User: A loop tyrosine sits beside a cluster of glutamates at this site on an interleukin from Seriola. What makes a 65-residue minibinder suit that surface?

Target: MEKFIWVAFWTVTLFTCLQANPIPIKESSIDLILNEVSCPSNSTFYTPPITTVGCIAAALECVMEELKGTAQEECEDPNARIEETVEFLEIQIQKLNITHASTNRSECDCETWSETPLSEFLKGTKFLLESYNLRNA

Starting binder: NPPGSPEYRREMREEFIRILRRNIFRVSRLIARLIRNGASIPAIISAIMLRITLMEMLEEAEAQD

This is the structural model for those sequences.
Amino acid sequence: MEKFIWVAFWTVTLFTCLQANPIPIKESSIDLILNEVSCPSNSTFYTPPITTVGCIAAALECVMEELKGTAQEECEDPNARIEETVEFLEIQIQKLNITHASTNRSECDCETWSETPLSEFLKGTKFLLESYNLRNA
Amino acid sequence: NPPGSPEYRREMREEFIRILRRNIFRVSRLIARLIRNGASIPAIISAIMLRITLMEMLEEAEAQD
């Protein structure tokens, strides 16, 4: 009896731990960047296509690096919202890598993506996150 | 600003420098990823050569002041 209860407990616990956790997009500050950050019109960002939902950790790593590089260097961010989003992405990427979302596929290389202004970059990133959550619902 | 003006030349130079700096950051990231993923030696060397070329172009563009 105790053995079956113990096995059932671990089976349920393991199943719940294997469920993909949704990315808490509302905590990302992406909407705050959209409203508060301004960039030169010729600042362009590698923008993740929806096809990268299958390699989300690699895609988000590139998004984070575009924020740390291009956005931090070229844009005005008076309330440090870019830093908030970078910290959010670091946490999410770390969590995704623990679940073995490994990414060695060429479609995950951001050098192949289209470049867009900041607004489209952020909306594309948000859409990617939403699509990941729906796929793993 | 009209083409040919000193203001237009300065704006074009500033934009070119900005583009160079952006691409140097991006190539530096690419090099790190190629190494981490065990890419071929020729691919890594090609990326390093590109970064060197971009740095030389940046140095020249900044010196035109």

Model: All structures and binding outcomes here come from computation, not experiment. The binder's first helix lies against that tyrosine, target Y46, and acidic neighbors including E65, E66 and E74. Each candidate is compared with the working design, the best so far.

User: What happens with binder substitutions R29→A and R36→L?

Model: The modelled interaction gets much weaker, so the starting design stays. R29 lies against target E65 and forms a salt bridge with E66, while R36 pairs with E61. The candidate has no reliable pose, plausibly because both charges are gone.

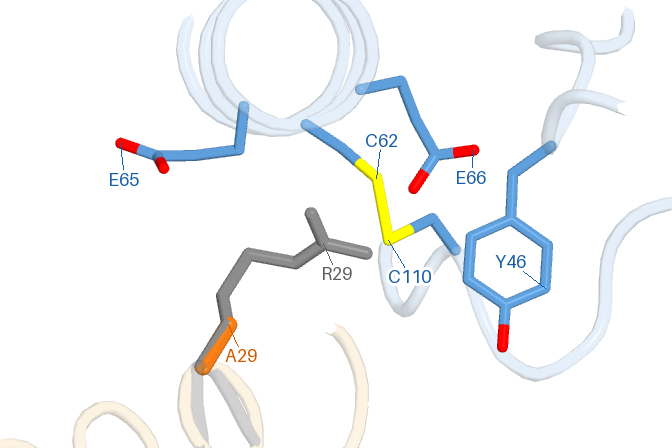
R29→A overlaid on the earlier pose near target E65 and E66, with the old side chain gray, the new one orange and target residues blue. These views use one predicted model apiece and draw its polar contacts as dashes; some don't hold up in repeat predictions, and the text doesn't count them.

User: How about R18→M?

Model: It is predicted to impair binding and is dropped. R18 hydrogen-bonds to target N42 and rests against E74. Methionine lacks those hydrogen-bond donors, which may be why its placement is uncertain.

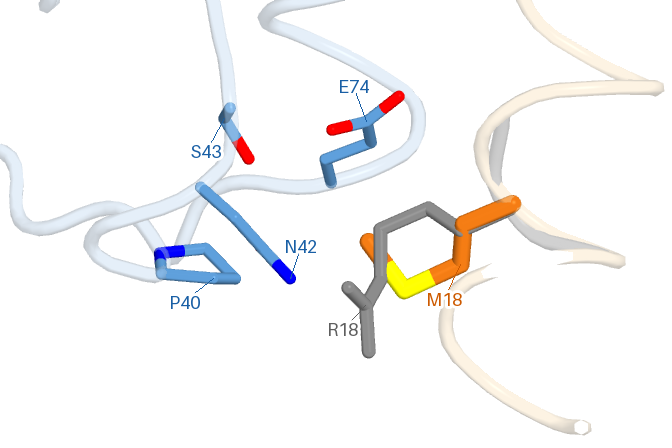
R18→M overlaid on the earlier pose near target N42 and E74.

User: And F25→R with L30→K?

Model: The modelled interaction gets stronger, and this becomes the working design. F25 touches only target E73, whereas R25 also reaches G69 and forms a salt bridge with E74. K30 touches E111, as leucine does. Extra positive charge probably suits this acidic surface, though neither substitution is tested alone.

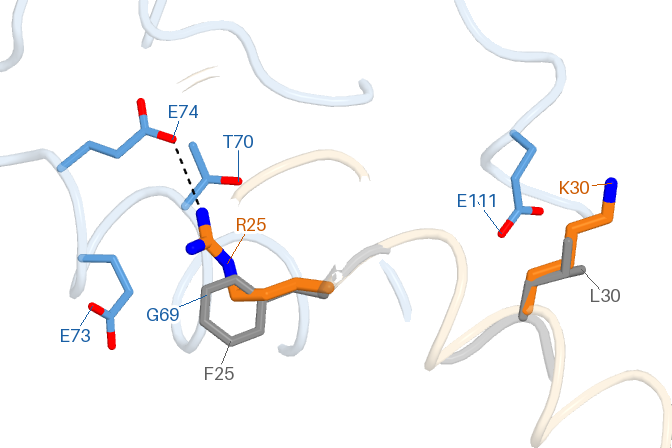
F25→R and L30→K with target G69, E73, E74 and E111.

User: What about N23→L with K30→L?

Model: The pair is predicted to be strongly deleterious and is set aside. N23 has no lasting target contact, K30 touches target E111, and the candidate yields no dependable pose. The starting design tolerates L30, so these contacts hardly explain so large a loss.

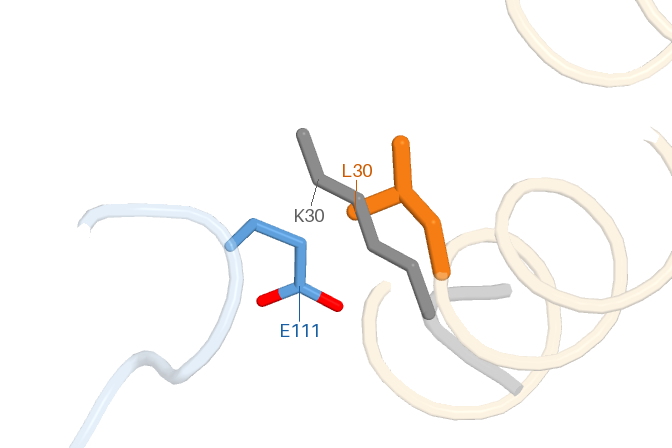
K30→L beside target E111.

User: How do R18→H and R26→W fare?

Model: They are predicted to impair binding severely, and neither is kept. R18 touches target P40 and E74 and hydrogen-bonds to N42. R26 hydrogen-bonds to the T44 backbone, lies against Y46, and pairs with E66 and E115. Tryptophan cannot supply those salt bridges, a possible reason no clear pose emerges, though histidine may contribute.

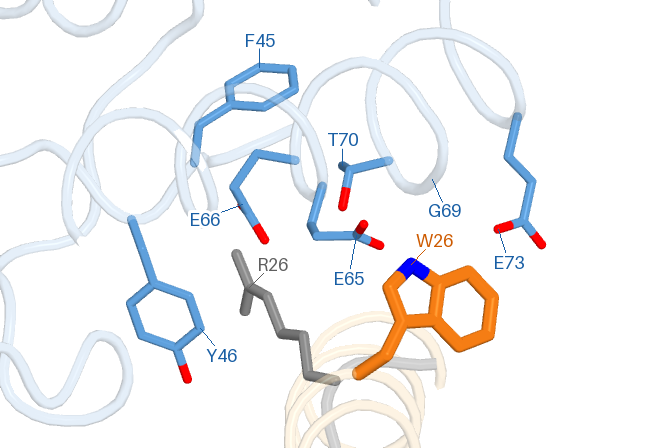
R26→W near target Y46 and E66.

User: What do F16→R and R29→Y do?

Model: Together they are predicted to be beneficial, and both enter the working design. Neither residue at position 16 makes steady target contact. Y29 keeps arginine's contact with target E65 but gives up the E66 salt bridge, while binder R33 trades D109 for E65. The ring, that rearrangement or the charge at 16 could each be responsible.

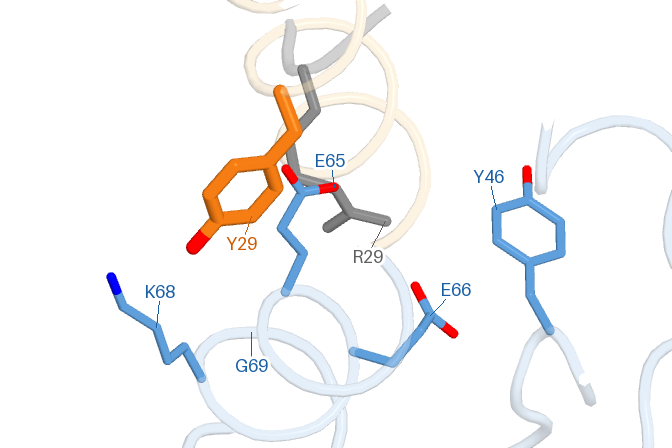
R29→Y near target Y46, E65 and E66.

User: Suppose we take Y29→D with N37→Y?

Model: The modelled interaction becomes far weaker, so Y29 and N37 remain. Y29 rests on target E65, and N37 only grazes N104. No trustworthy pose results. Aspartate would probably be repelled by E65, although the new tyrosine's role is unresolved.

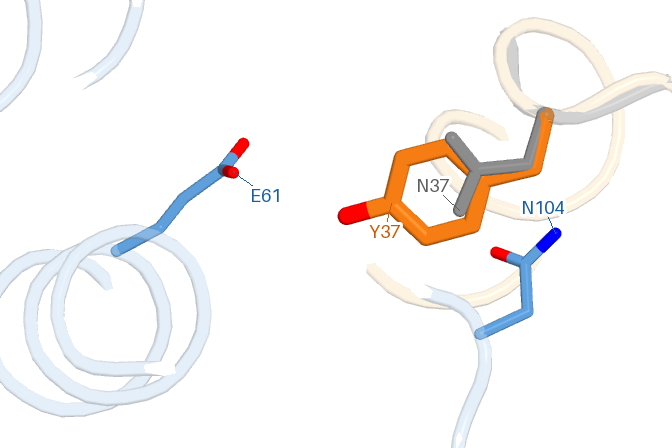
N37→Y overlaid on the earlier pose near target E61 and N104.

User: What about R22→L alone?

Model: It is predicted to be highly deleterious and is discarded. R22 hydrogen-bonds to the backbone of target N42, lies against T70 and pairs with E74. Leucine offers neither the donors nor the charge, which likely explains why the binder finds no settled position.

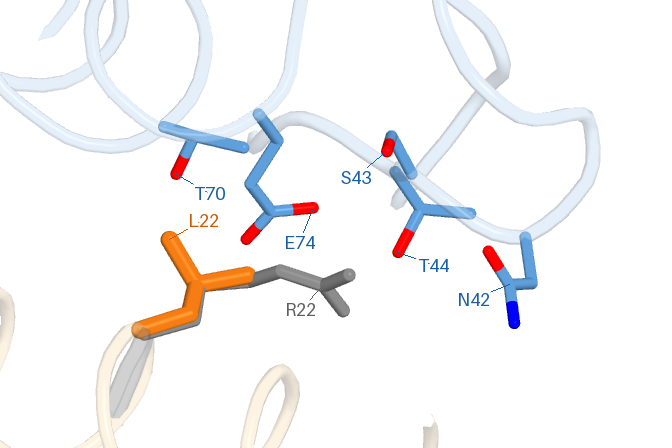
R22→L overlaid on the earlier pose near target N42, T70 and E74.

User: And a ring there, R22→F?

Model: Predicted binding is greatly impaired, and R22 stays. Phenylalanine might cover target T70, but it cannot reproduce arginine's polar links to N42 and E74. The pose is again uncertain.

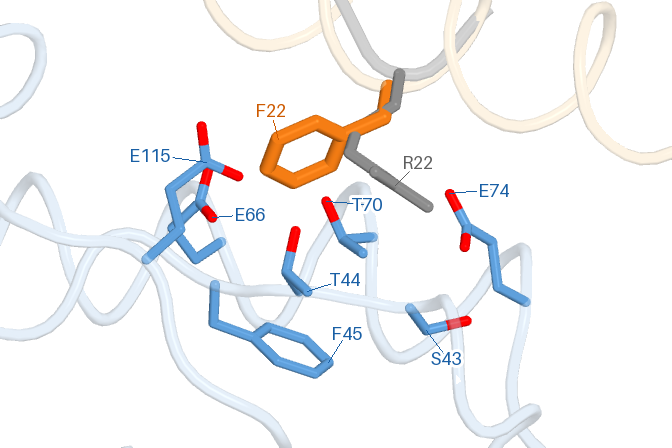
R22→F overlaid on the earlier pose near target T70 and E74.

User: What does K30→R do?

Model: It is predicted to be neutral, so lysine is retained. Both side chains lie against target E111, suggesting that either long, basic residue serves.

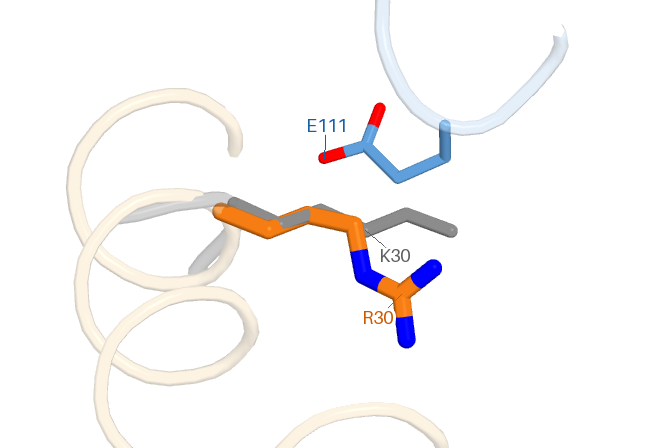
K30→R beside target E111.

User: How about R22→T with R26→L?

Model: The modelled interaction weakens sharply, and the working design stands. The substitutions remove the arginines that bind the target backbone at N42 and T44 and pair with E74, E66 and E115. Shorter, uncharged residues probably cannot span that network, and no credible pose appears.

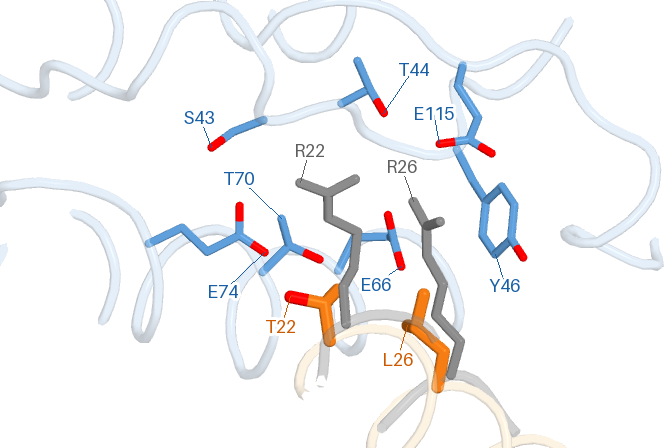
R22→T and R26→L overlaid on the earlier pose near target T44, E66, E74 and E115.

User: And R18→Y with R36→L?

Model: A large loss of binding is predicted, so both are dropped. Arginine's contacts with target N42 and E74 at position 18, and its E61 salt bridge at 36, give way to an unresolved pose. Both candidates carrying L36 fare badly, but neither isolates it.

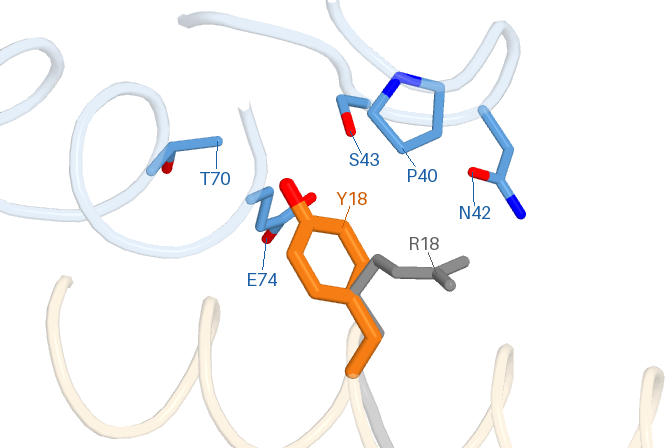
R18→Y overlaid on the earlier pose near target N42 and E74.

User: What happens with R33→Q?

Model: This substitution is predicted to be strongly deleterious and is not adopted. R33 pairs with target E65 and E111, whereas the glutamine candidate lacks a reliable pose. Glutamine is polar but shorter and neutral, so charge or reach seems necessary here.

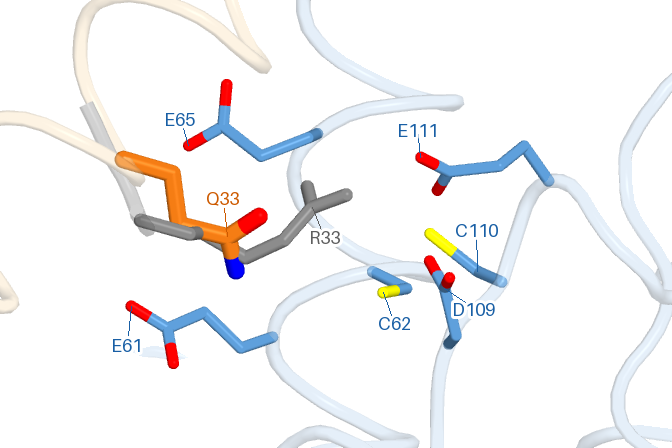
R33→Q near target E65 and E111.

User: How does R22→M fare?

Model: The modelled interaction is much weaker, leaving R22 in place. Methionine is long and flexible but cannot replace the hydrogen bond to target N42 or the E74 salt bridge. With no firm pose here either, arginine's charged tip appears to be what matters.

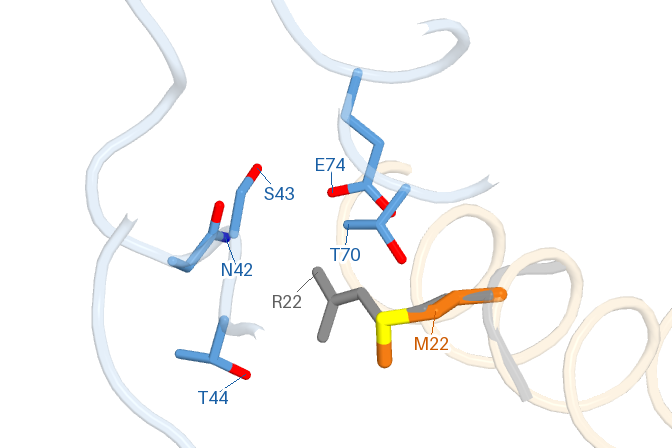
R22→M overlaid on the earlier pose near target N42, T70 and E74.

User: What about R18→M in the current working design?

Model: Here it is predicted to improve binding, and it is carried forward. M18 loses the hydrogen bond but nestles against target N42 and E74. The same substitution is unfavorable in the starting design, so context matters. Perhaps the intervening substitutions hold the helix well enough for nonpolar contact to pay off, though the contacts do not establish that.

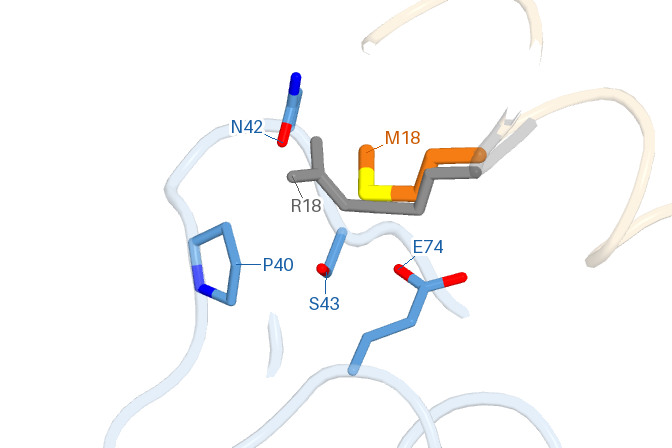
R18→M near target N42 and E74.

User: And R25→M?

Model: The modelled interaction is essentially unchanged, so R25 stays. M25 keeps the contacts with target G69 and E73 but loses the E74 salt bridge, and binder E15 no longer packs against N42. That salt bridge therefore seems dispensable in this design.

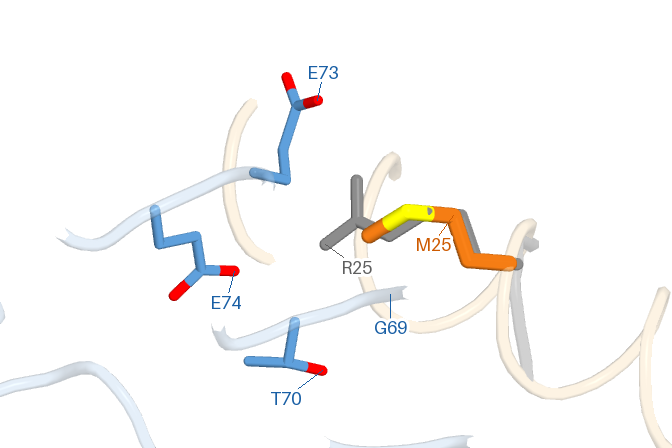
R25→M near target G69, E73 and E74.

User: Which design comes out best overall?

Model: The one carrying F16→R, R18→M, F25→R, R29→Y and L30→K. Its predicted binding is far stronger than the starting design's, and its interface is modelled with confidence.

Final binder: NPPGSPEYRREMREERIMILRRNIRRVSYKIARLIRNGASIPAIISAIMLRITLMEMLEEAEAQD

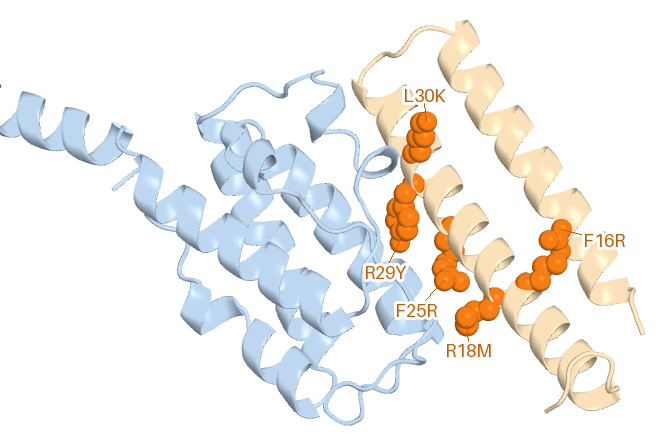
The final complex, with the target pale blue, the binder pale orange and side chains that differ from the start as orange spheres.

User: So what does this target want from a binder?

Model: The predictions favor a helix presenting arginines to the target's glutamates. The clearest cases are binder R22, which links target E74 to N42 and T44, and R33, which pairs with E65 and E111. Binder R26, against target T44, Y46, E66 and E115, and R36, against E61, also look worth keeping, though they are only replaced alongside other residues.

Around that core, binder E15 hydrogen-bonds to target N42, and tyrosine at 29 fits against E65. Position 25 accepts arginine or methionine, position 30 accepts lysine or arginine, and methionine helps at 18 only in the later background. The predictions argue against uncharged replacements at 22 and 33 and, less certainly, against removing the arginines at 26 and 36 or placing an acid at 29.